# Mutating a minibinder against a Bacillota DUF5713 protein

The target is a DUF5713 family protein from Bacillota, or possibly one domain of it. Its binding site is a helical surface where isoleucines, valines and a tyrosine lie among polar and charged residues, many of them glutamates.

Target sequence: MDKIKLIITQVVHFLEEGKHSIEEVQQKLDEMTIAINELQNEFYQNDSEIETVARDSIGITVEEILQYFELDIDIEDALRKREW

Starting minibinder, 94 residues: MSVLERFREVSRRYRRRVPKEDKSKSLAIALINFFFTLEIEEAGDDEDAAERALEQAEEILEYVENADDGNYISFALEFFDSDDYADALERLAR

Structure prediction before any mutation:
């Protein structure tokens, strides 16, 4: 779980550093999402899985990040690479 | 009701009570809710650990909700990177 916190925190830090194009933000969100996919696979291999509540919380958190930075990216596009 | 279900209700309560115009506070509350959802889920069957995490989350959420000023984003990020939870609360209370 600490790795997921770090992944989300890195996106917030990236966005805090300055203005980015929508393309740059989408690429960062794709990288974030792929990293979370890899962690989900680790949980699955250990007979564990991220519960539905944690998955919903990731979505809610990303949506709030987009609103805070005034990014006009739909949540479905933001997490388009998710496998969870 | 499980600890995780109780925290789910706590999370919804605090998110509703913050004006959407206060985006900084809204994001801080969302980050705190997310991180403590993960903490409670990691506790699993350890009810004492889950209960402690819920209590910590409520204390932090109350401080952030009632704060008149502050960079709530930096607080949320530093809180989860810090070993000194009590010091973070004291900074908010000053």
């Amino acid at each position: 779980m600490d790795k997921i916190k770090l992944i989300i925190t890195q996106v917030v830090h990236f966005l805090e550093e300055g203005k980015h194009s929508i393309e740059e933000v989408q690429q960062k969100l794709d990288e974030m999402t792929i990293a979370i996919n890899e962690l989900q696979n680790e949980f699955y291999q250990n007979d564990s899985e991220i519960e539905t509540v944690a998955r919903d919380s990731i979505g809610i958190t990303v949506e709030e990040i987009l609103q805070y930075f005034e990014l006009d990216i739909d949540i479905e596009d933001a997490l388009r690479k998710r496998e969870w | 009701m499980s600890v995780l279900e109780r925290f789910r209700e706590v999370s919804r309560r605090y998110r509703r009570r913050v004006p959407k115009e206060d985006k900084s506070k809204s994001l801080a509350i969302a980050l705190i809710n997310f991180f403590f959802t993960l903490e409670i889920e990691e506790a699993g069957d350890d009810e004492d650990a889950a209960e402690r995490a819920l209590e910590q989350a409520e204390e932090i959420l109350e401080y952030v909700e009632n704060a008149d000023d502050g960079n709530y984003i930096s607080f949320a990020l530093e809180f989860f990177d810090s070993d000194d939870y009590a010091d973070a609360l004291e900074r908010l209370a000053r």

All structures and mutation effects here are inferred from computer predictions, and none is measured.

Binder helix 2 supplies most of the starting interface, with helices 1 and 4 also contributing. Each variant is made from the best design so far and compared with it. Target residues are always labelled as such, and all others belong to the binder.

## L31S and E41M

Both positions are in helix 2. L31 only grazes target I8 and T61, while E41 hydrogen-bonds to the backbone of target E51, close to that residue's negative charge. The predicted effect is neutral, and the starting design stays.

S31 has no stable contact, and M41 lies against target M1, F43, I50 and A54. Relief of charge repulsion may offset the lost leucine and hydrogen bond, or both mutations may matter little.

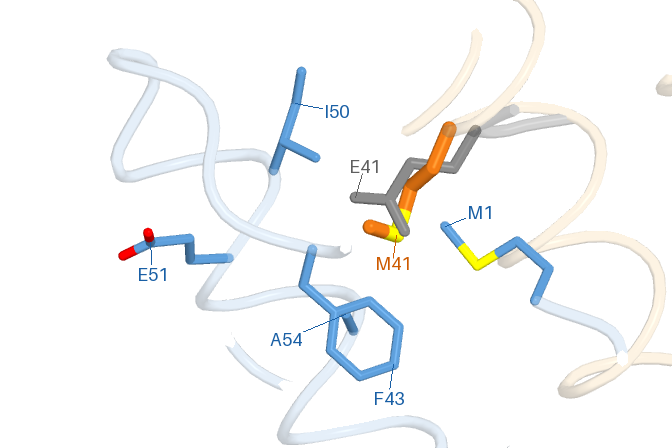
E41M with the old side chain in gray, the new one in orange, and target M1, F43, I50, E51 and A54 in blue. Here and below, any dashes link polar atoms that lie close in one sampled model; the text follows the consensus of the predictions, so the two can differ.

## K23G and L27I

In helix 2, K23 rests on target Y68 and forms a salt bridge with target E70, while L27 meets target E64, I65 and Y68. The variant underperforms in silico and is dropped.

The binder cannot be placed reliably, so there are no new contacts to interpret. Glycine and β-branched isoleucine both favor helices less than the residues they replace, which could contribute.

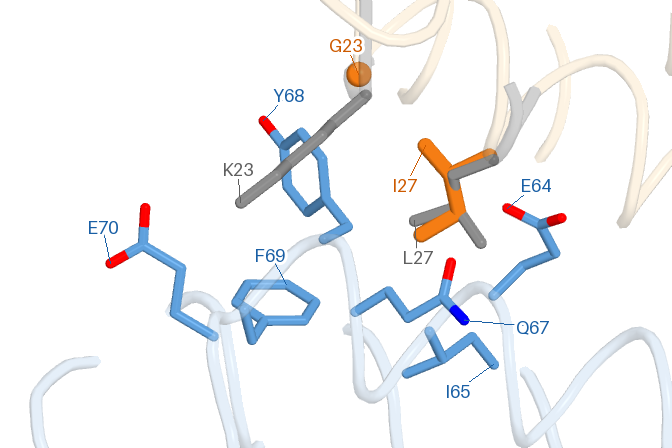
K23G and L27I with target E64, I65, Y68 and E70.

## L38I and L77V

L38 in helix 2 touches target M1, I4 and K5, and L77 in helix 4 touches target T9. The pair is predicted to be tolerated, but brings no gain and is not kept.

I38 loses target I4, while V77 adds target V12 and H13. Both positions seem able to take another aliphatic side chain.

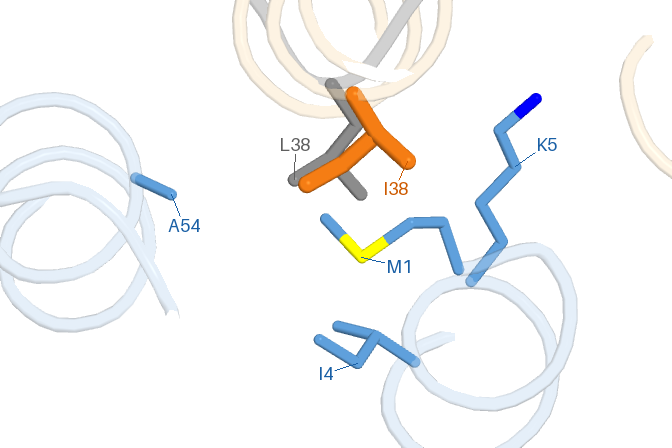
L38I beside target M1, I4, K5 and A54.

## R8A and S24A

R8 in helix 1 leans on target V53, and S24 in helix 2 brushes target Y68. The change is computed to be favorable, and both alanines carry forward.

Each makes only light contact with the same partner. Elsewhere, S26 gains a hydrogen bond to target E64, L4 reaches target E51 and T37 reaches target A54. Removing a bulky charge beside a valine may let the helices settle, and alanine is a good helix former, but neither mutation can be credited alone.

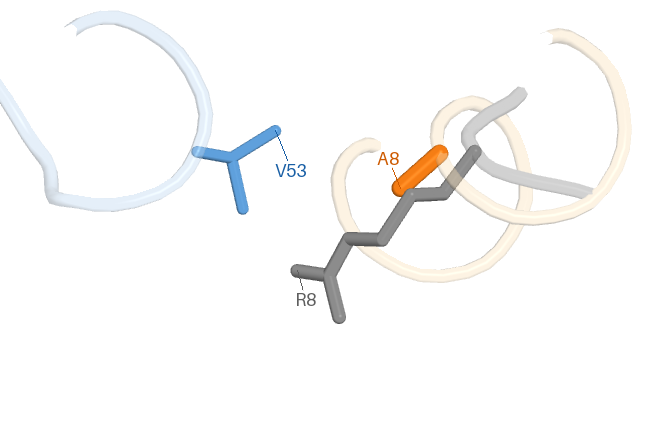
R8A next to target V53.

## T37V, E41R and F80M

T37 in helix 2 contacts target V53, A54 and S57. E41 touches target M1 and still sits by the like-charged target E51, and F80 in helix 4 touches target K5. The predicted effect is strongly positive, and all three mutations are kept.

V37 retains target V53 and A54. R41 lies against target I50 and hydrogen-bonds to the backbone of target E42, while M80 spans target K5, I8 and T9. Any of them could be responsible: valine suits a nonpolar patch, arginine suits acidic surroundings, and flexible methionine can follow a surface that a rigid ring cannot.

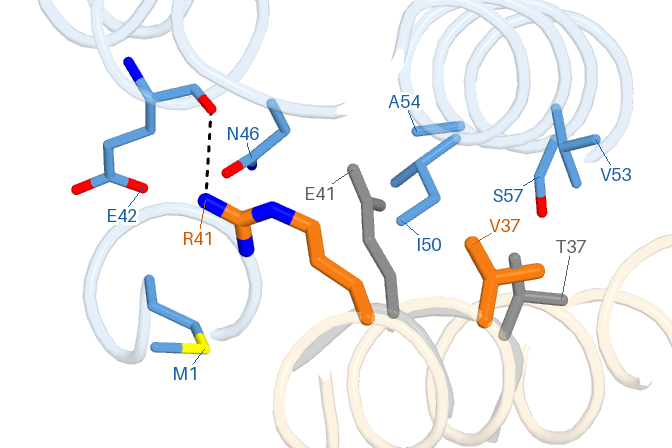
T37V and E41R with target E42, I50, V53, A54 and S57.

## K23R and F34L

K23 now touches target Q67 and Y68, with a hydrogen bond to the glutamine. F34, midway along helix 2, sits among target I4, I8, S57 and I58. Predicted binding is about the same, so neither mutation is adopted.

R23 keeps those contacts and adds a salt bridge to target E64, and L34 trades target I4 for target T61. Each preserves the original chemical character, which probably explains the tolerance.

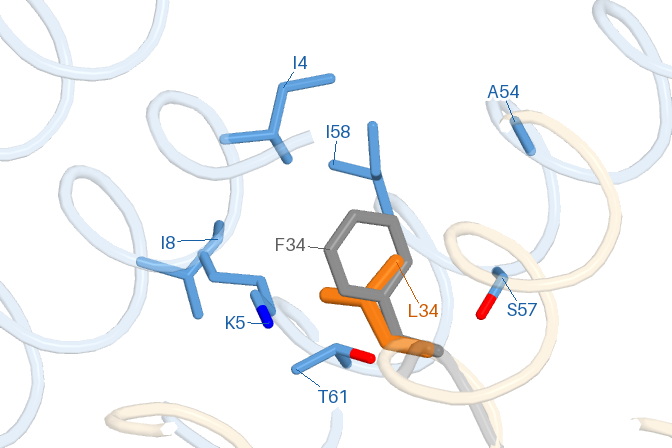
F34L among target I4, I8, S57, I58 and T61.

## L31F and L77Q

L31 contacts target T61, and L77 contacts target T9 and V12. This variant is predicted to bind much more weakly and is discarded.

F31 reaches target V12, T61 and I65, while Q77 exchanges the leucine's packing for a hydrogen bond to target E16. The ring may crowd the interface, or glutamine may be a poor substitute for nonpolar contact. New contacts do not necessarily mean a better fit.

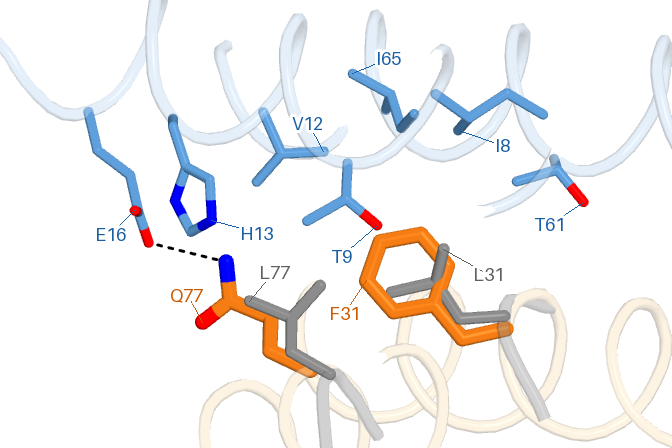
L31F and L77Q with target T9, V12, E16, T61 and I65.

## K23P and F35S

K23 engages target Q67 and Y68, whereas F35, further along helix 2, only skims target K5. The pair is predicted to be severely damaging and is left behind.

P23 keeps only target Y68, and S35 hydrogen-bonds to target K5, which loses its bond to the binder's S82 backbone. Proline may distort the helix, and removing a large hydrophobic residue may loosen the binder's own fold.

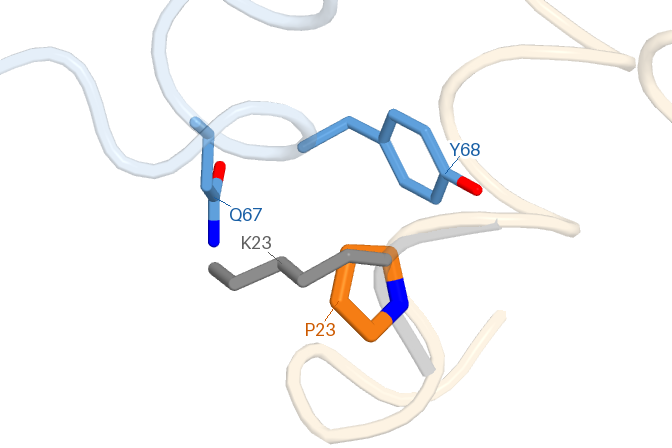
K23P beside target Q67 and Y68.

## A24L and E42I

A24 now rests against target Y68, and E42, toward the other end of helix 2, has no lasting target contact. The variant underperforms badly in silico and is rejected.

L24 still meets target Y68 and I42 touches target M1, but K23 loses its packing with target Q67, as does L38 with target K5. Leucine may be too large for this spot, though an effect of I42 cannot be excluded.

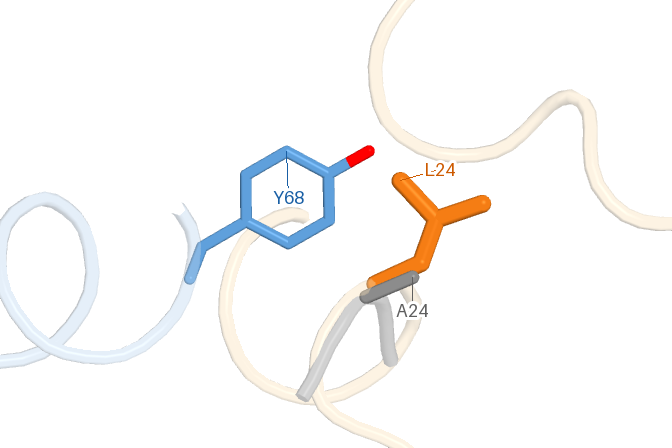
A24L next to target Y68.

## A24G and L31K

These mutations replace the helix 2 residues touching target Y68 and T61, respectively. The predicted effect is strongly negative, and neither is retained.

No trustworthy bound arrangement emerges, so contacts cannot explain the result. Glycine may destabilize the helix, and lysine would bring a charge near the nonpolar target I8 and V12.

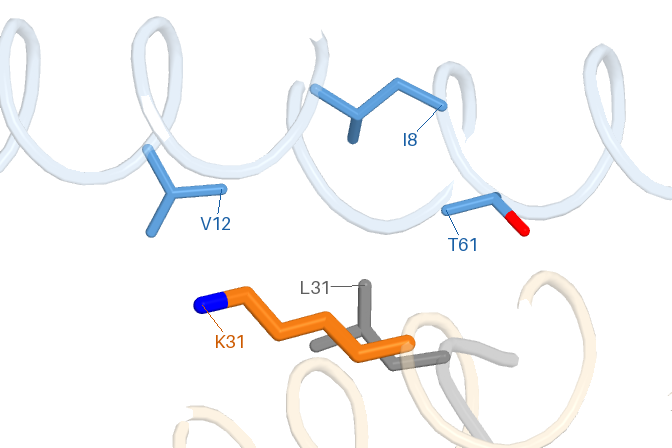
L31K with target I8, V12 and T61.

## L4A and E5R

In helix 1, L4 contacts target E49, I50 and V53, and E5 lies against the like-charged target E49. The variant outperforms the best design so far in silico and takes its place.

R5 forms a salt bridge with target E49, and A4 keeps target E49 and I50. A8 now sits against target V53, while V37 and I40 reach target I50. Turning repulsion into attraction is a plausible cause, although the smaller residue at position 4 may also allow a closer approach.

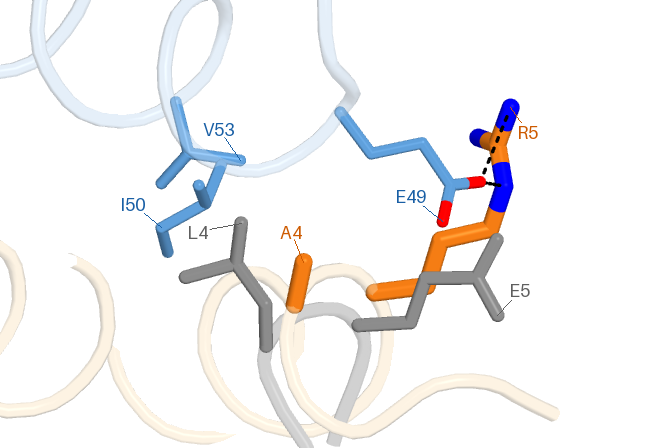
L4A and E5R with target E49, I50 and V53.

## E39D and E42R

Neither of these helix 2 glutamates contacts the target consistently. Replacing them is computed to be highly unfavorable, so both stay.

D39 finds no partner either, while R42 comes close to the positive target K5. Repulsion is one possible cause and aspartate's poor helix propensity is another, and this variant cannot separate them.

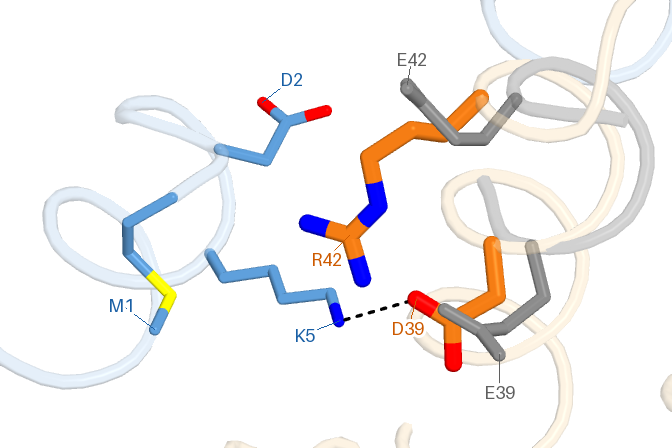
E39D and E42R with target M1, D2 and K5.

## K23R and I73V

K23 contacts target Q67 and Y68, and I73 in helix 4 touches the same tyrosine. The computed outcome is essentially unchanged, and the pair is not taken forward.

R23 and V73 preserve these contacts, as might be expected of conservative replacements, although S26 loses its hydrogen bond to target E64.

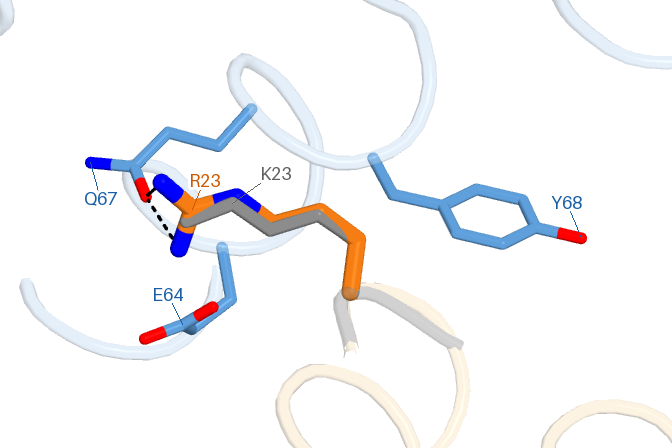
K23R with target E64, Q67 and Y68.

## E9R, F34L and L89I

E9 in helix 1 and L89 in helix 5 have no regular target partners, while F34 contacts target I4, I8, S57 and I58. The trio is predicted to be tolerated without benefit, so the best design so far stands.

R9 and I89 remain uninvolved. L34 again swaps target I4 for target T61, which A30 and L31 also engage. Position 34 apparently does not require an aromatic ring.

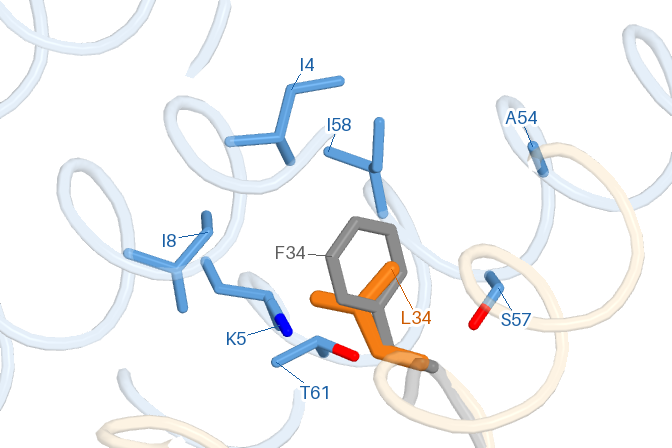
F34L with target I4, I8, S57, I58 and T61.

## E42R and I73V

E42 lacks a stable target contact, and I73 touches target Y68. The variant performs about equally in silico and is not adopted.

V73 keeps the tyrosine contact. R42 again approaches target K5, but here it also forms a salt bridge with target D2. This points toward E39D as the cause of the earlier loss, with the caveat that the new bridge may be compensating for the repulsion.

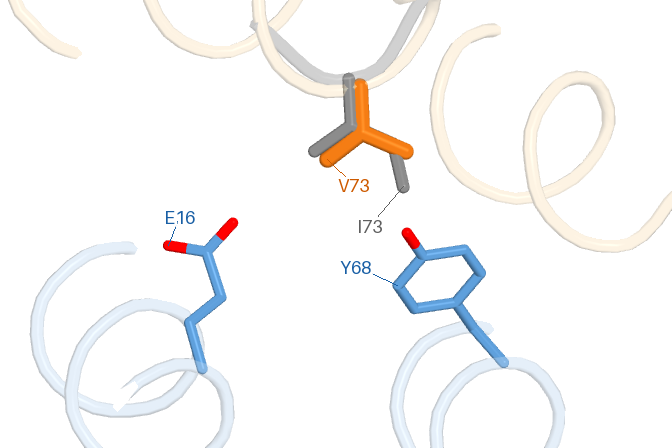
I73V with target E16 and Y68.

## D22N and E39D

D22 lies in the loop before helix 2, and like E39 it makes no persistent contact with the target. The pair is predicted to bind far more weakly and is dropped.

N22 has no partner, and D39 gains a salt bridge to target K5. However, K23 lets go of target Q67 and M80 of target I8. Aspartate may disturb helix 2, or D22N may weaken the stabilization of its first turn.

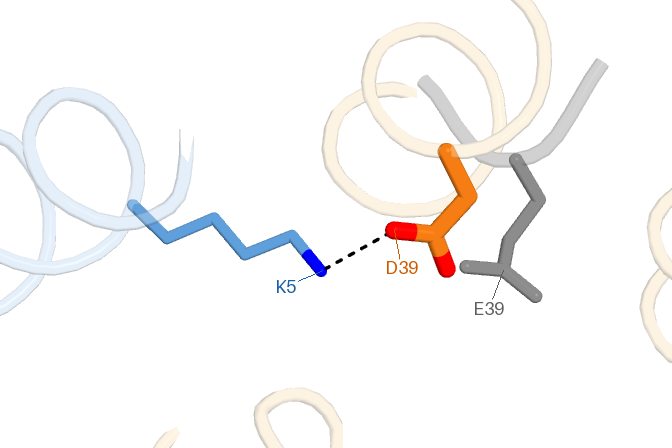
E39D beside target K5.

## S2K and L27A

S2, in the N-terminal loop, hydrogen-bonds to target E49, and L27 lies across target E64, I65 and Y68. The computed effect is sharply negative, so the original residues remain.

K2 loses the hydrogen bond, and A27 no longer reaches target I65. A gap in the hydrophobic packing is a likely cost, though the lost polar contact may share the blame.

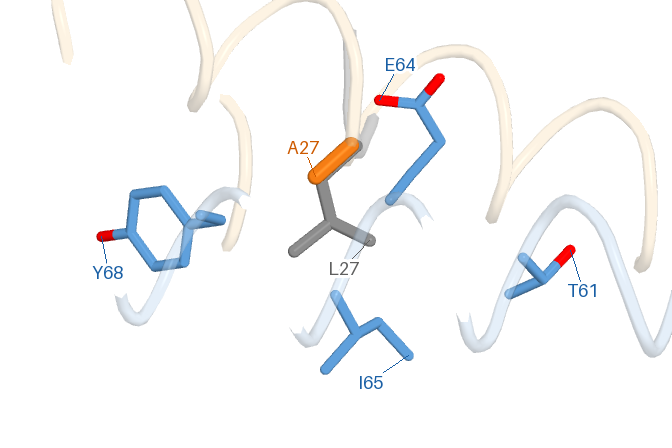
L27A with target T61, E64, I65 and Y68.

## N33S, F34L and E39D

Along helix 2, N33 grazes target S57, F34 contacts target I4, I8, S57 and I58, and E39 has no firm partner. The combination is predicted to be very damaging and is not kept.

S33 remains marginal, L34 contacts target S57, I58 and T61 but neither target I4 nor I8, and D39 pairs with target K5. F34L is tolerated in other variants, whereas every variant containing E39D fares much worse. Aspartate is therefore the main suspect, although it is never tested alone.

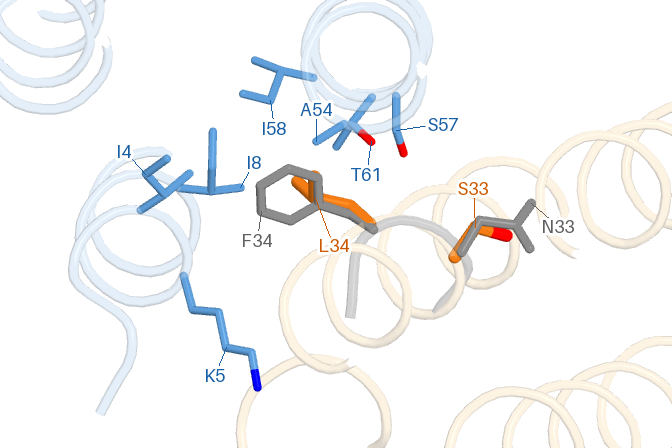
N33S and F34L with target I4, I8, S57, I58 and T61.

## The resulting design

The best design overall carries L4A, E5R, R8A, S24A, T37V, E41R and F80M. It far outperforms the starting design in silico, and its interface is predicted with confidence.

Final sequence: MSVARRFAEVSRRYRRRVPKEDKAKSLAIALINFFFVLEIREAGDDEDAAERALEQAEEILEYVENADDGNYISFALEFMDSDDYADALERLAR

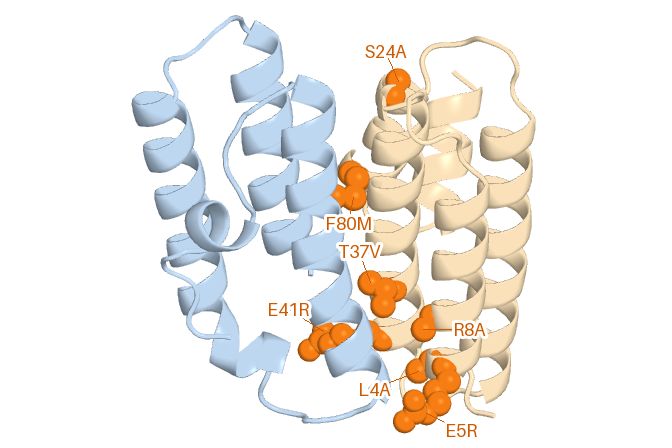
The final complex, with the target in pale blue, the binder in pale orange and side chains that differ from the start as orange spheres.

## What this target wants from a binder

The predictions favor a hydrophobic face on helix 2. L27 covers target I65 and Y68, phenylalanine or leucine at 34 sits by target I8 and I58, V37 meets target I50, V53 and A54, and leucine or isoleucine fits at 38. Helix 4 supports this face with aliphatic residues at 73 and 77, and with methionine at 80 against target K5, I8 and T9.

Around that core, they favor arginines at 5 and 41, which pair with target E49 and E51 in the final model, and lysine or arginine at 23 beside target Q67 and Y68. Alanine suits positions 4, 8 and 24. Because the mutations come in groups, these individual preferences are inferences.

The most consistent warning is against aspartate at 39, even when it forms a salt bridge. Predicted losses also accompany glycine or proline at 23, glycine or leucine at 24, isoleucine or alanine at 27, phenylalanine or lysine at 31, and glutamine at 77. Overall, the predictions favor well-formed helices, closely fitting nonpolar side chains and positive charge facing the target's E49 and E51.